Nanobody design against a Flavobacteriaceae Fe2OG dioxygenase domain-containing protein

Target sequence: MEKVFQDITDFERKKQDFKKIGYIKFTSFFMKETFSSLLKESNTLLESHAKRKDFQMEETNNSPRKISTVSGHVIQEESKFITELYNNESLIEFLEELSGVKLYITPDISDRHAIHKLHKKNDVHGGHIDTYPFVLITCLEAPTEDGGGELEFVPYSTNLDDLGTKKSIIDAIKTGDSYFMHAGMSVHRVLPLRENTNRTVLVFTYADEISKDIKLSYSTDQLYN

Starting nanobody, numbered sequentially rather than by an antibody scheme: QVQLQESGGGLVQTGGSLRLSCKASGRTDGIDAMAWSRQAPGKQREFVASILLNFDITYYSGSVKGRFTVSRDNAKETVYLQMNDLKPEDSAVYYCAAVKDVYALRDLDEYDYWGRGTQVTVSS

Predicted starting complex, target first:
């Protein structure tokens, strides 16, 4: 089994920090060769298969989406590398130990492993809670400094109105970093881009015992189809 | 109880730099965030910068962003404010604050522990 991610120092502290706010960020999480392959595969998928989605999501109080996506179905058919990484036993076991929760691959293939891209001023992924509780996000390309596209979330709040208040945490992500989040229990959004710049992420989504039988994410039809 | 002690204030010319320190002592276990505020004569205390200690997530007011940097030592007992390109309007008493178990980092009303302050005077 090939090693795919960095050794994590201070793991017990990071586990406690994750429990406290449902969020943890890892600098340069994947090994250099793994990240280089992810970037190459993802850029090819974006060039060939990206779909532009501009809509308001009824399920999230009509919060806006201005975003380009590559669905999990496309990734499963077109990238053995990304599909195998999503299913990697060592990665899943690490995330299970970090969260203290048994994790499952999602029944909704479109939501398993997706690529999301923002590239124009005002591109946005508006406020929401995920159907499946856990997400590992890897930043393939970060926007320019001050270019927008920060993650905003409110730890363990399901109230969309808490976004944009002093209750929220805002964190910028850098190319090569990954974060793990309890996205099913914490309202979150990607803040609008403030200029034309790229924000490209690989999204790995995992179910828990309660959600492992949910067949379809509420967002799949509009976000990926 | 948490005691906070600021240091590093003084007189400096416009364009100069200062580094403030804030050392936390006493029952410091569980401090999640520390912040800097300032108060000029006749004005309300204003937010300057804050840091979420275990995550190194930082916030800055618009008036200091790009000029000031908040950081902490490895033991997370001391927080620093590096102030560069100082201007006369930065003159104030600078206060350190800390809070346990709260993540509203930009809201000074959420901070429970406060230092006595250190004077920064920026001359023309």
């Amino acid at each position: 089994m090939e090693k795919v991610f960095q050794d994590i120092t201070d793991f017990e502290r990071k586990k406690q920090d994750f429990k406290k706010i449902g969020y943890i960020k890892f600098t340069s999480f994947f090994m250099k060769e793994t990240f280089s392959s992810l970037l190459k595969e993802s850029n090819t998928l974006l060039e060939s298969h990206a779909k532009r989605k501009d809509f308001q999501m009824e399920e999230t109080n009509n919060s806006p989406r201005k975003i380009s996506t590559v669905s999990g179905h496309v990734i499963q058919e077109e990238s053995k590398f990304i599909t195998e990484l999503y299913n990697n036993e060592s990665l899943i076991e690490f995330l299970e130990e970090l969260s203290g929760v048994k994790l499952y691959i999602t029944p909704d293939i479109s939501d398993r492993h997706a690529i999301h891209k923002l590239h124009k001023k005002n591109d946005v992924h508006g406020g929401h809670i995920d159907t499946y509780p856990f997400v590992l996000i890897t930043c393939l390309e970060a926007p320019t400094e001050d270019g927008g596209g920060e993650l905003e979330f409110v730890p363990y709040s399901t109230n969309l109105d808490d976004l944009g208040t002093k209750k929220s945490i805002i964190d910028a992500i850098k190319t090569g970093d990954s974060y793990f989040m309890h996205a099913g229990m914490s309202v979150h959004r990607v803040l609008p881009l403030r200029e034309n710049t790229n924000r490209t992420v690989l999204v790995f989504t995992y179910a828990d015992e309660i959600s492992k039988d949910i067949k379809l994410s509420y967002s799949t039809d509009q976000l990926y189809n | 109880q948490v005691q906070l002690q600021e240091s590093g204030g003084g007189l400096v010319q416009t364009g100069g730099s200062l580094r403030l320190s804030c050392k936390a002592s006493g029952r410091t276990d569980g401090i999640d965030a520390m912040a800097w505020s300032r108060q000029a004569p006749g004005k309300q205390r204003e937010f300057v910068a804050s840091i979420l200690l275990n995550f190194d997530i930082t916030y800055y007011s618009g008036s200091v962003k790009g000029r000031f940097t908040v950081s902490r030592d490895n033991a997370k007992e001391t927080v620093y404010l590096q102030m560069n390109d100082l201007k006369p309007e930065d003159s104030a008493v600078y206060y350190c604050a800390a809070v346990k178990d709260v993540y509203a980092l930009r809201d000074l009303d959420e901070y429970d522990y406060w230092g006595r302050g250190t004077q920064v005077t920026v001359s023309s």

All structures and binding effects described here are computer predictions, and none is a laboratory measurement.

Round 1. The first change is Y103W in the nanobody's CDR3, where the tyrosine rests against Ile21, a helix residue of the target. Computed binding stays about level, so the starting design remains the current lead. The tryptophan lies against the target's Pro155 instead. Ile21 and Pro155 both offer nonpolar surface, and one large aromatic ring probably serves about as well as another here.

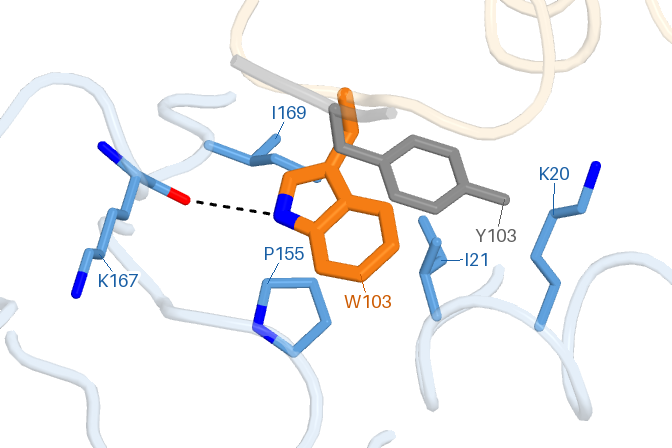
Y103W, with the old side chain in gray, the new one in orange, and target residues Lys20, Ile21, Pro155, Lys167 and Ile169 in blue. Dashes in these pictures mark polar contacts in a single prediction; the text goes by what most predictions agree on, which may be fewer bonds.

Round 2. D32S in CDR1 comes together with F55I in CDR2. Asp32 forms a salt bridge with the target's Lys20, while Phe55 sits against target residues Asp17, Ile21 and Ile24. The pair makes little difference in silico and is not kept. Ser32 has no lasting contact with the target, and Ile55 leans on the target's Tyr23. The salt bridge may be worth little, as exposed ion pairs often are, although one change could also be offsetting the other.

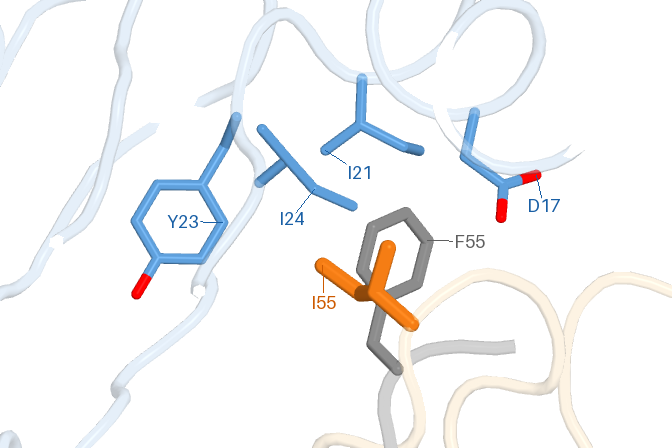
F55I beside target residues Asp17, Ile21, Tyr23 and Ile24.

Round 3. N54H alters a CDR2 asparagine that touches and hydrogen-bonds to Asp17 on the target helix. The variant is predicted to bind more tightly and becomes the current lead. His54 still touches Asp17, but now also lies against the target's Arg13 and hydrogen-bonds to it. Meanwhile Lys76 in the nanobody framework is no longer close to that arginine. The gain may come from a ring that spans both helix residues, from relief of the like-charge repulsion, or from both.

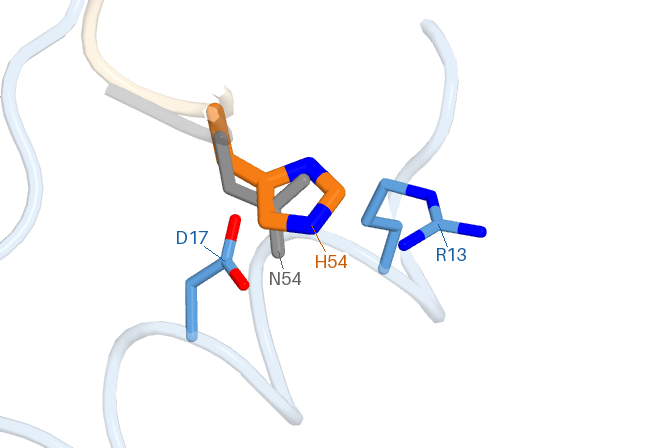
N54H with target residues Arg13 and Asp17.

Round 4. E110A removes a negative charge from CDR3, at a position with no stable contact to the target. Predicted binding is essentially unchanged, and the current lead keeps Glu110. The alanine makes no contact either, which suggests that this side chain lies outside the working interface.

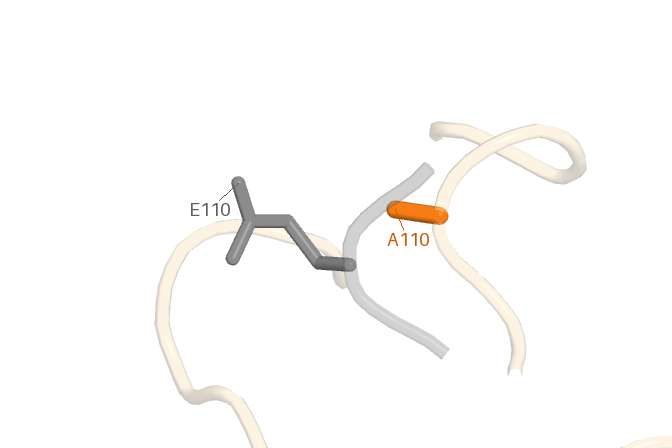
E110A, with no target residue near enough to be drawn.

Round 5. Y103H replaces the CDR3 tyrosine, which in the current lead lies against the target's Pro155. Computed binding drops sharply, and Tyr103 stays. The model cannot place this variant on the target with confidence, so there are no new contacts to interpret. Since tryptophan is tolerated in round 1, a plausible reading is that the position needs a large, mostly nonpolar ring, and histidine is too small or too polar.

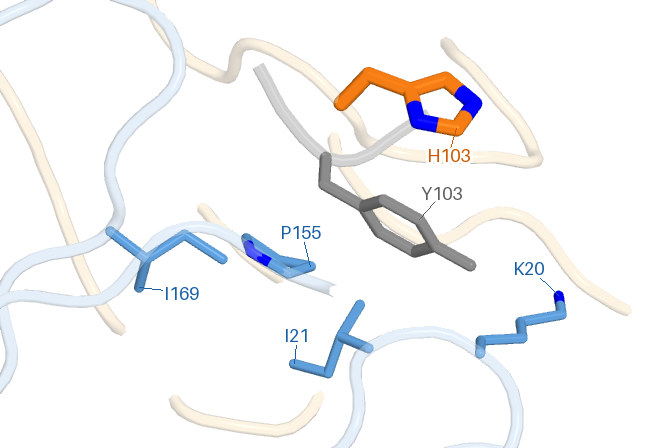
Y103H shown with Lys20, Ile21, Pro155 and Ile169 of the target.

Round 6. R106I changes a CDR3 arginine that hydrogen-bonds to a target loop, through the backbone of Thr165 and both the backbone and side chain of Ser168. The variant underperforms in silico and is set aside. No reliable binding geometry emerges for it. Isoleucine is shorter than arginine and has no side-chain donors, so losing the hydrogen bonds to the loop is the likely cost.

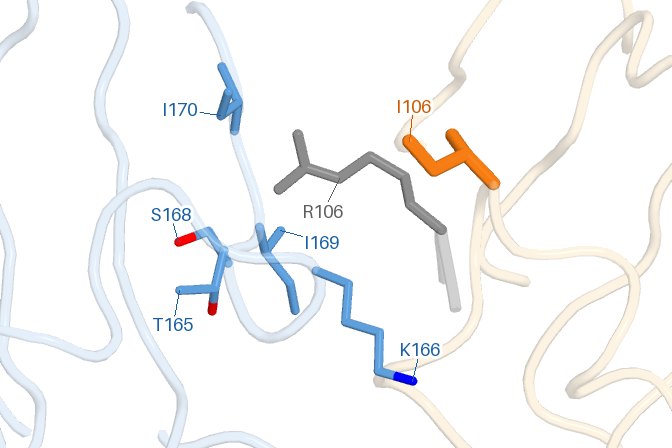
R106I near target residues Thr165, Lys166, Ser168, Ile169 and Ile170.

Round 7. H54Y in CDR2 is paired with A104W in CDR3. His54 touches the target's Arg13 and Asp17 and hydrogen-bonds to the arginine, whereas Ala104 has no persistent target contact. This design is predicted to bind much more weakly, and neither change is carried forward. Its position on the target is uncertain. Both changes add bulk, so crowding is possible, but the loss cannot be assigned to either one.

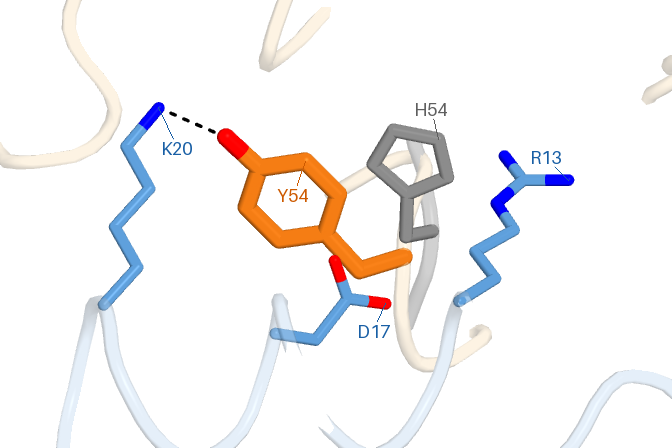
H54Y alongside target residues Arg13, Asp17 and Lys20.

Round 8. F55Y adds a hydroxyl in CDR2, and V102I adds a methyl group in CDR3. In the current lead, Phe55 contacts the target's Asp17, Ile21, Tyr23 and Ile24, while Val102 does not steadily reach the target. Computed binding goes up, and both changes join His54 in the new lead. Tyr55 stays against Asp17 and Ile21 and hydrogen-bonds to the Asp17 backbone, and Ile102 reaches the target's Lys20 and Ile21. Elsewhere, the nanobody's Tyr103 leaves Pro155, Arg106 loses its bond to Thr165, and Asp107 leaves Lys166. Framework residue Lys65 also comes near the target's like-charged Arg194. A better fit along the helix seems to outweigh these costs, though the share owed to each change is unknown.

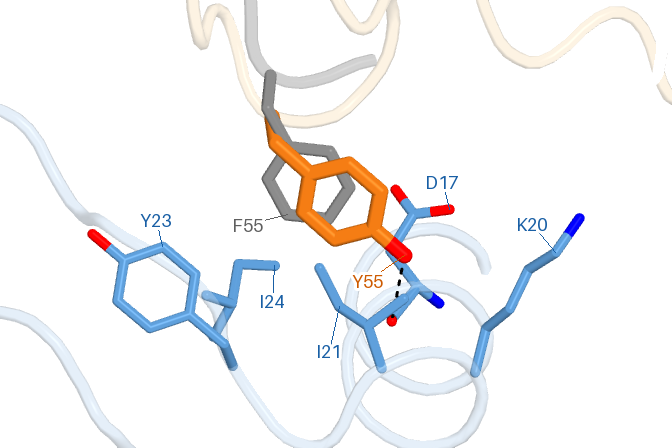
F55Y among target residues Asp17, Lys20, Ile21, Tyr23 and Ile24.

Round 9. I57G removes a CDR2 side chain that nestles against Tyr23, Ile169 and Asp171, all in strands of the target. Predicted binding falls steeply, so Ile57 is retained. The model finds no dependable arrangement for the complex. Glycine probably leaves a gap where the isoleucine covers the strand surface, and its flexibility may also loosen CDR2.

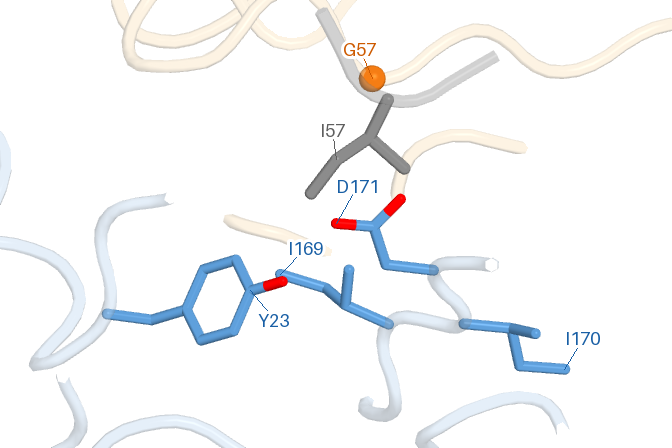
I57G with the target's Tyr23, Ile169, Ile170 and Asp171.

Round 10. Y55V and Y103L turn the tyrosines at these CDR2 and CDR3 positions into aliphatic residues. Tyr55 touches the target's Asp17 and Ile21 and bonds to the Asp17 backbone, and Tyr103 now lies against the target's Lys167. The variant underperforms by a wide margin in silico, leaving the current lead in place. Val55 contacts Ile24 instead, and Leu103 only grazes Lys167. The nanobody's Lys65 loses its salt bridge with the target's Asp146 and also moves away from Arg194. The smaller side chains probably cover too little surface. Rounds 2 and 5 hint that position 103 is the more sensitive, but this pair cannot settle the matter.

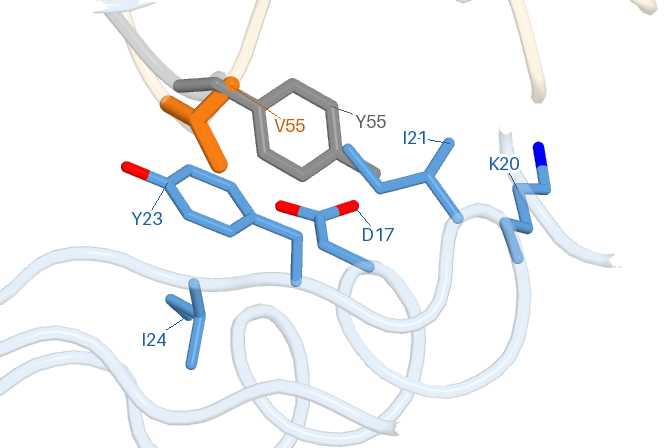
Y55V next to target residues Asp17, Lys20, Ile21, Tyr23 and Ile24.

Round 11. H54G and Y55F alter neighbouring CDR2 residues that face the target helix. His54 hydrogen-bonds to Arg13 and Tyr55 to the backbone of Asp17, and both also rest against the helix. Computed binding goes down, and the pair is dropped. Gly54 hardly reaches Arg13 or Asp17, while Phe55 touches Asp17, Ile21 and Ile24 without a hydrogen bond. CDR3 gains some contacts, with Ile102 touching the target's Pro155, Tyr103 bonding to that proline's backbone, and Arg106 bonding again to Thr165. Lys65 also leaves Arg194. These gains apparently fail to make up for the reduced hold on the helix, though the roles of the two changes cannot be separated.

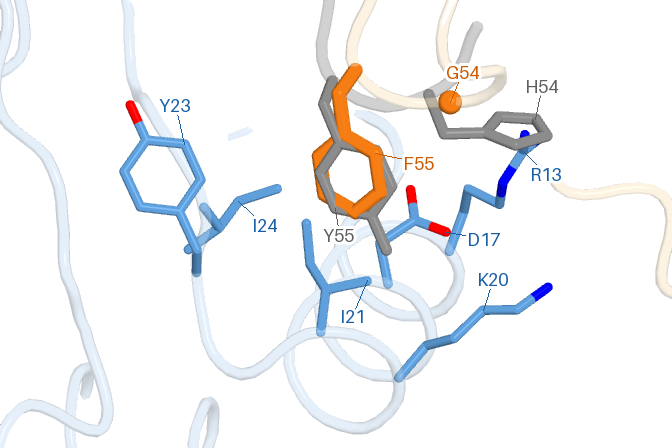
H54G and Y55F with target residues Arg13, Asp17, Lys20, Ile21, Tyr23 and Ile24.

Round 12. H54N restores the original CDR2 residue in place of the histidine that contacts the target's Arg13 and Asp17. The variant performs about equally in silico, and His54 stays. Asn54 once more touches and hydrogen-bonds to Asp17. The advantage of histidine in round 3 therefore seems to depend on its surroundings, and with Tyr55 and Ile102 present, a polar contact to either helix residue may suffice.

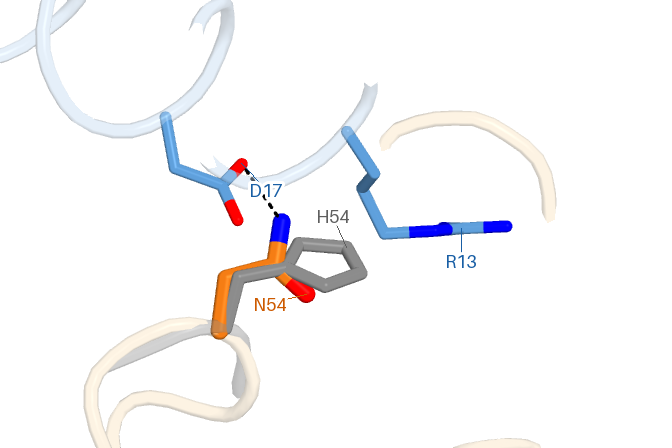
H54N beside the target's Arg13 and Asp17.

Round 13. Y59T shortens a CDR2 residue that hydrogen-bonds to the backbone of the target's Ile170. Computed binding holds steady, and the current lead keeps its tyrosine. Thr59 has no lasting target contact, while the nanobody's Tyr103 returns to Pro155. Either the lost hydrogen bond contributes little, or the adjustment in CDR3 compensates for it.

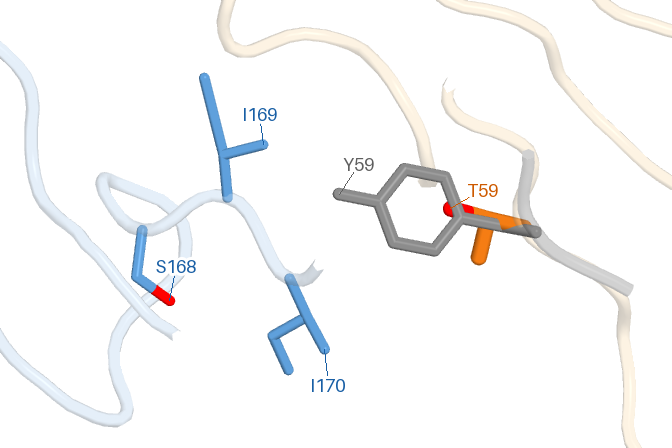
Y59T near target residues Ser168, Ile169 and Ile170.

Round 14. L105Q puts a polar side chain in place of a CDR3 leucine that makes no consistent contact with the target. The design is predicted to bind much more tightly and takes over as the current lead. Gln105 lies along the target's Ile169 and Ile170 and hydrogen-bonds to the Ile170 backbone. Elsewhere, the nanobody's Leu52 meets Ile169, Lys65 gains a salt bridge with the target's Glu150, and Tyr103 moves from Lys167 to Ile21, which Ile102 no longer touches. Glutamine probably suits this strand because its methylene groups can rest against the isoleucines while its amide satisfies an exposed backbone group. The surrounding shifts suggest that the whole interface settles into a better fit.

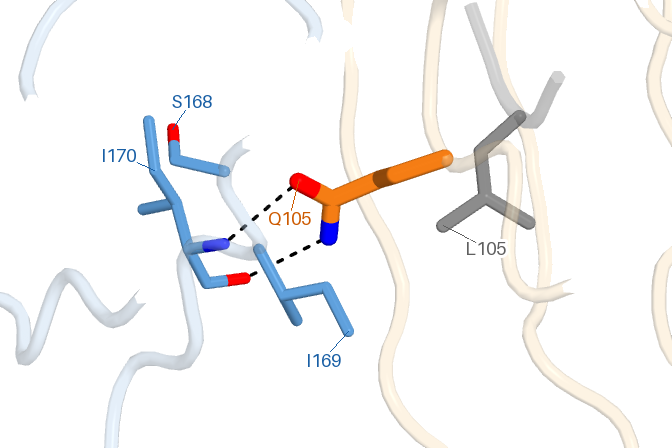
L105Q with Ser168, Ile169 and Ile170 of the target.

Round 15. L108I moves the branch point of a CDR3 side chain that has no stable target contact. The variant is predicted to bind more weakly, so Leu108 remains. Ile108 does not engage the target either, yet the nanobody's Leu52 and Gln105 both lose contact with Ile169, and Tyr103 shifts from Ile21 back to Lys167. Tyr59 regains its hydrogen bond to the Ile170 backbone. The effect appears indirect, perhaps because a beta-branched residue alters the shape of CDR3 and unseats its neighbours.

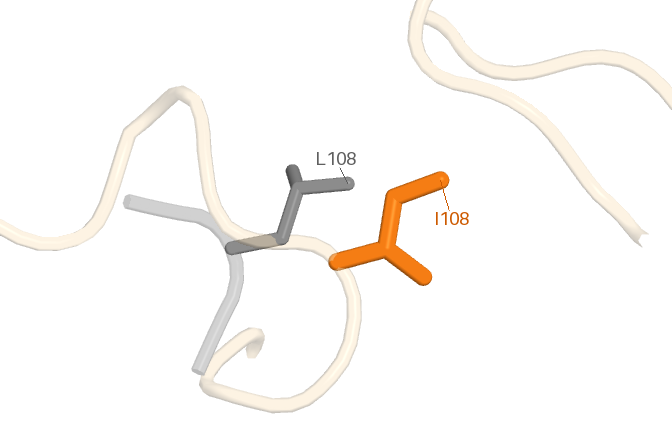
L108I, with no target residue close enough to appear.

Round 16. E110A is tried again, now on the lead containing Gln105, where Glu110 in CDR3 still has no steady partner on the target. Computed binding shows no clear movement, and the change is not adopted. Ala110 also stays clear of the target. As in round 4, the charge at this position seems unimportant.

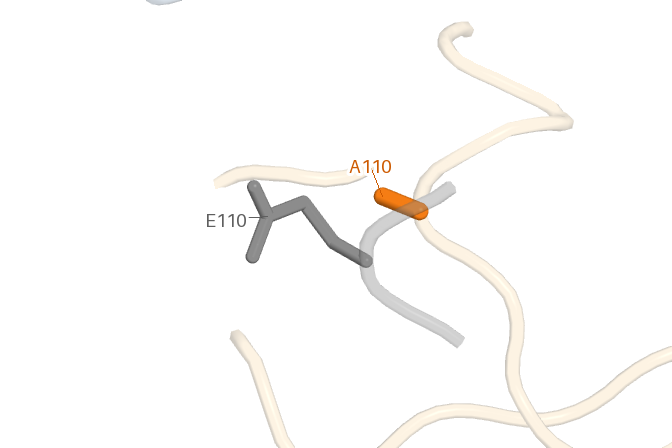
E110A, with no target residue within drawing range.

The best design overall is the lead from round 14, which carries N54H, F55Y, V102I and L105Q. It is predicted to bind far more tightly than the starting nanobody, and the model is confident of its interface.

Final sequence: QVQLQESGGGLVQTGGSLRLSCKASGRTDGIDAMAWSRQAPGKQREFVASILLHYDITYYSGSVKGRFTVSRDNAKETVYLQMNDLKPEDSAVYYCAAVKDIYAQRDLDEYDYWGRGTQVTVSS

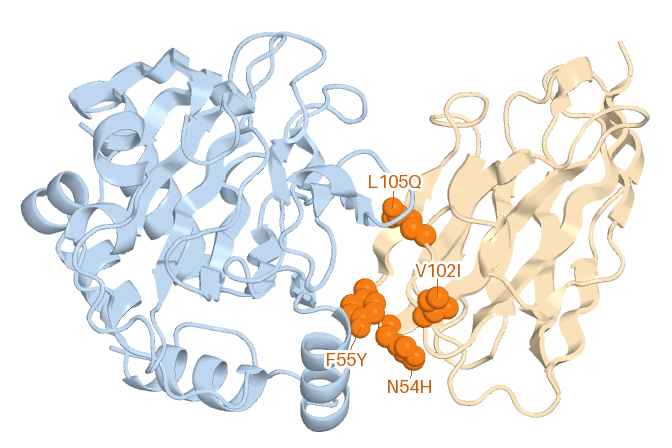
The whole final complex, with the target in pale blue, the nanobody in pale orange, and the side chains that differ from the start as orange spheres.

The predictions favor a binder that covers the target's strand surface around Ile169 and Ile170 while also holding the helix from Arg13 to Ile21. On the strands, they favor a hydrophobic side chain such as isoleucine at nanobody position 57, against Tyr23, Ile169 and Asp171, and glutamine at 105 to combine nonpolar contact with a bond to the Ile170 backbone. Position 103 does best with a large aromatic residue near Ile21 and Pro155, and 106 with arginine, which donates hydrogen bonds to the Thr165 to Ser168 loop.

Along the helix, the predictions favor histidine or asparagine at 54, and tyrosine at 55 together with isoleucine at 102, a pair whose separate contributions are unresolved. The nanobody's Asp32 and Lys65 form salt bridges with the target's Lys20 and with Asp146 and Glu150, respectively, but neither is shown to be essential. Positions 59 and 110 look tolerant in the backgrounds tried.

The single changes to avoid, according to the predictions, are glycine at 57, histidine at 103, and isoleucine at 106 or 108, even though 108 makes no steady contact with the target. The combinations H54Y with A104W, Y55V with Y103L, and H54G with Y55F are also disfavored.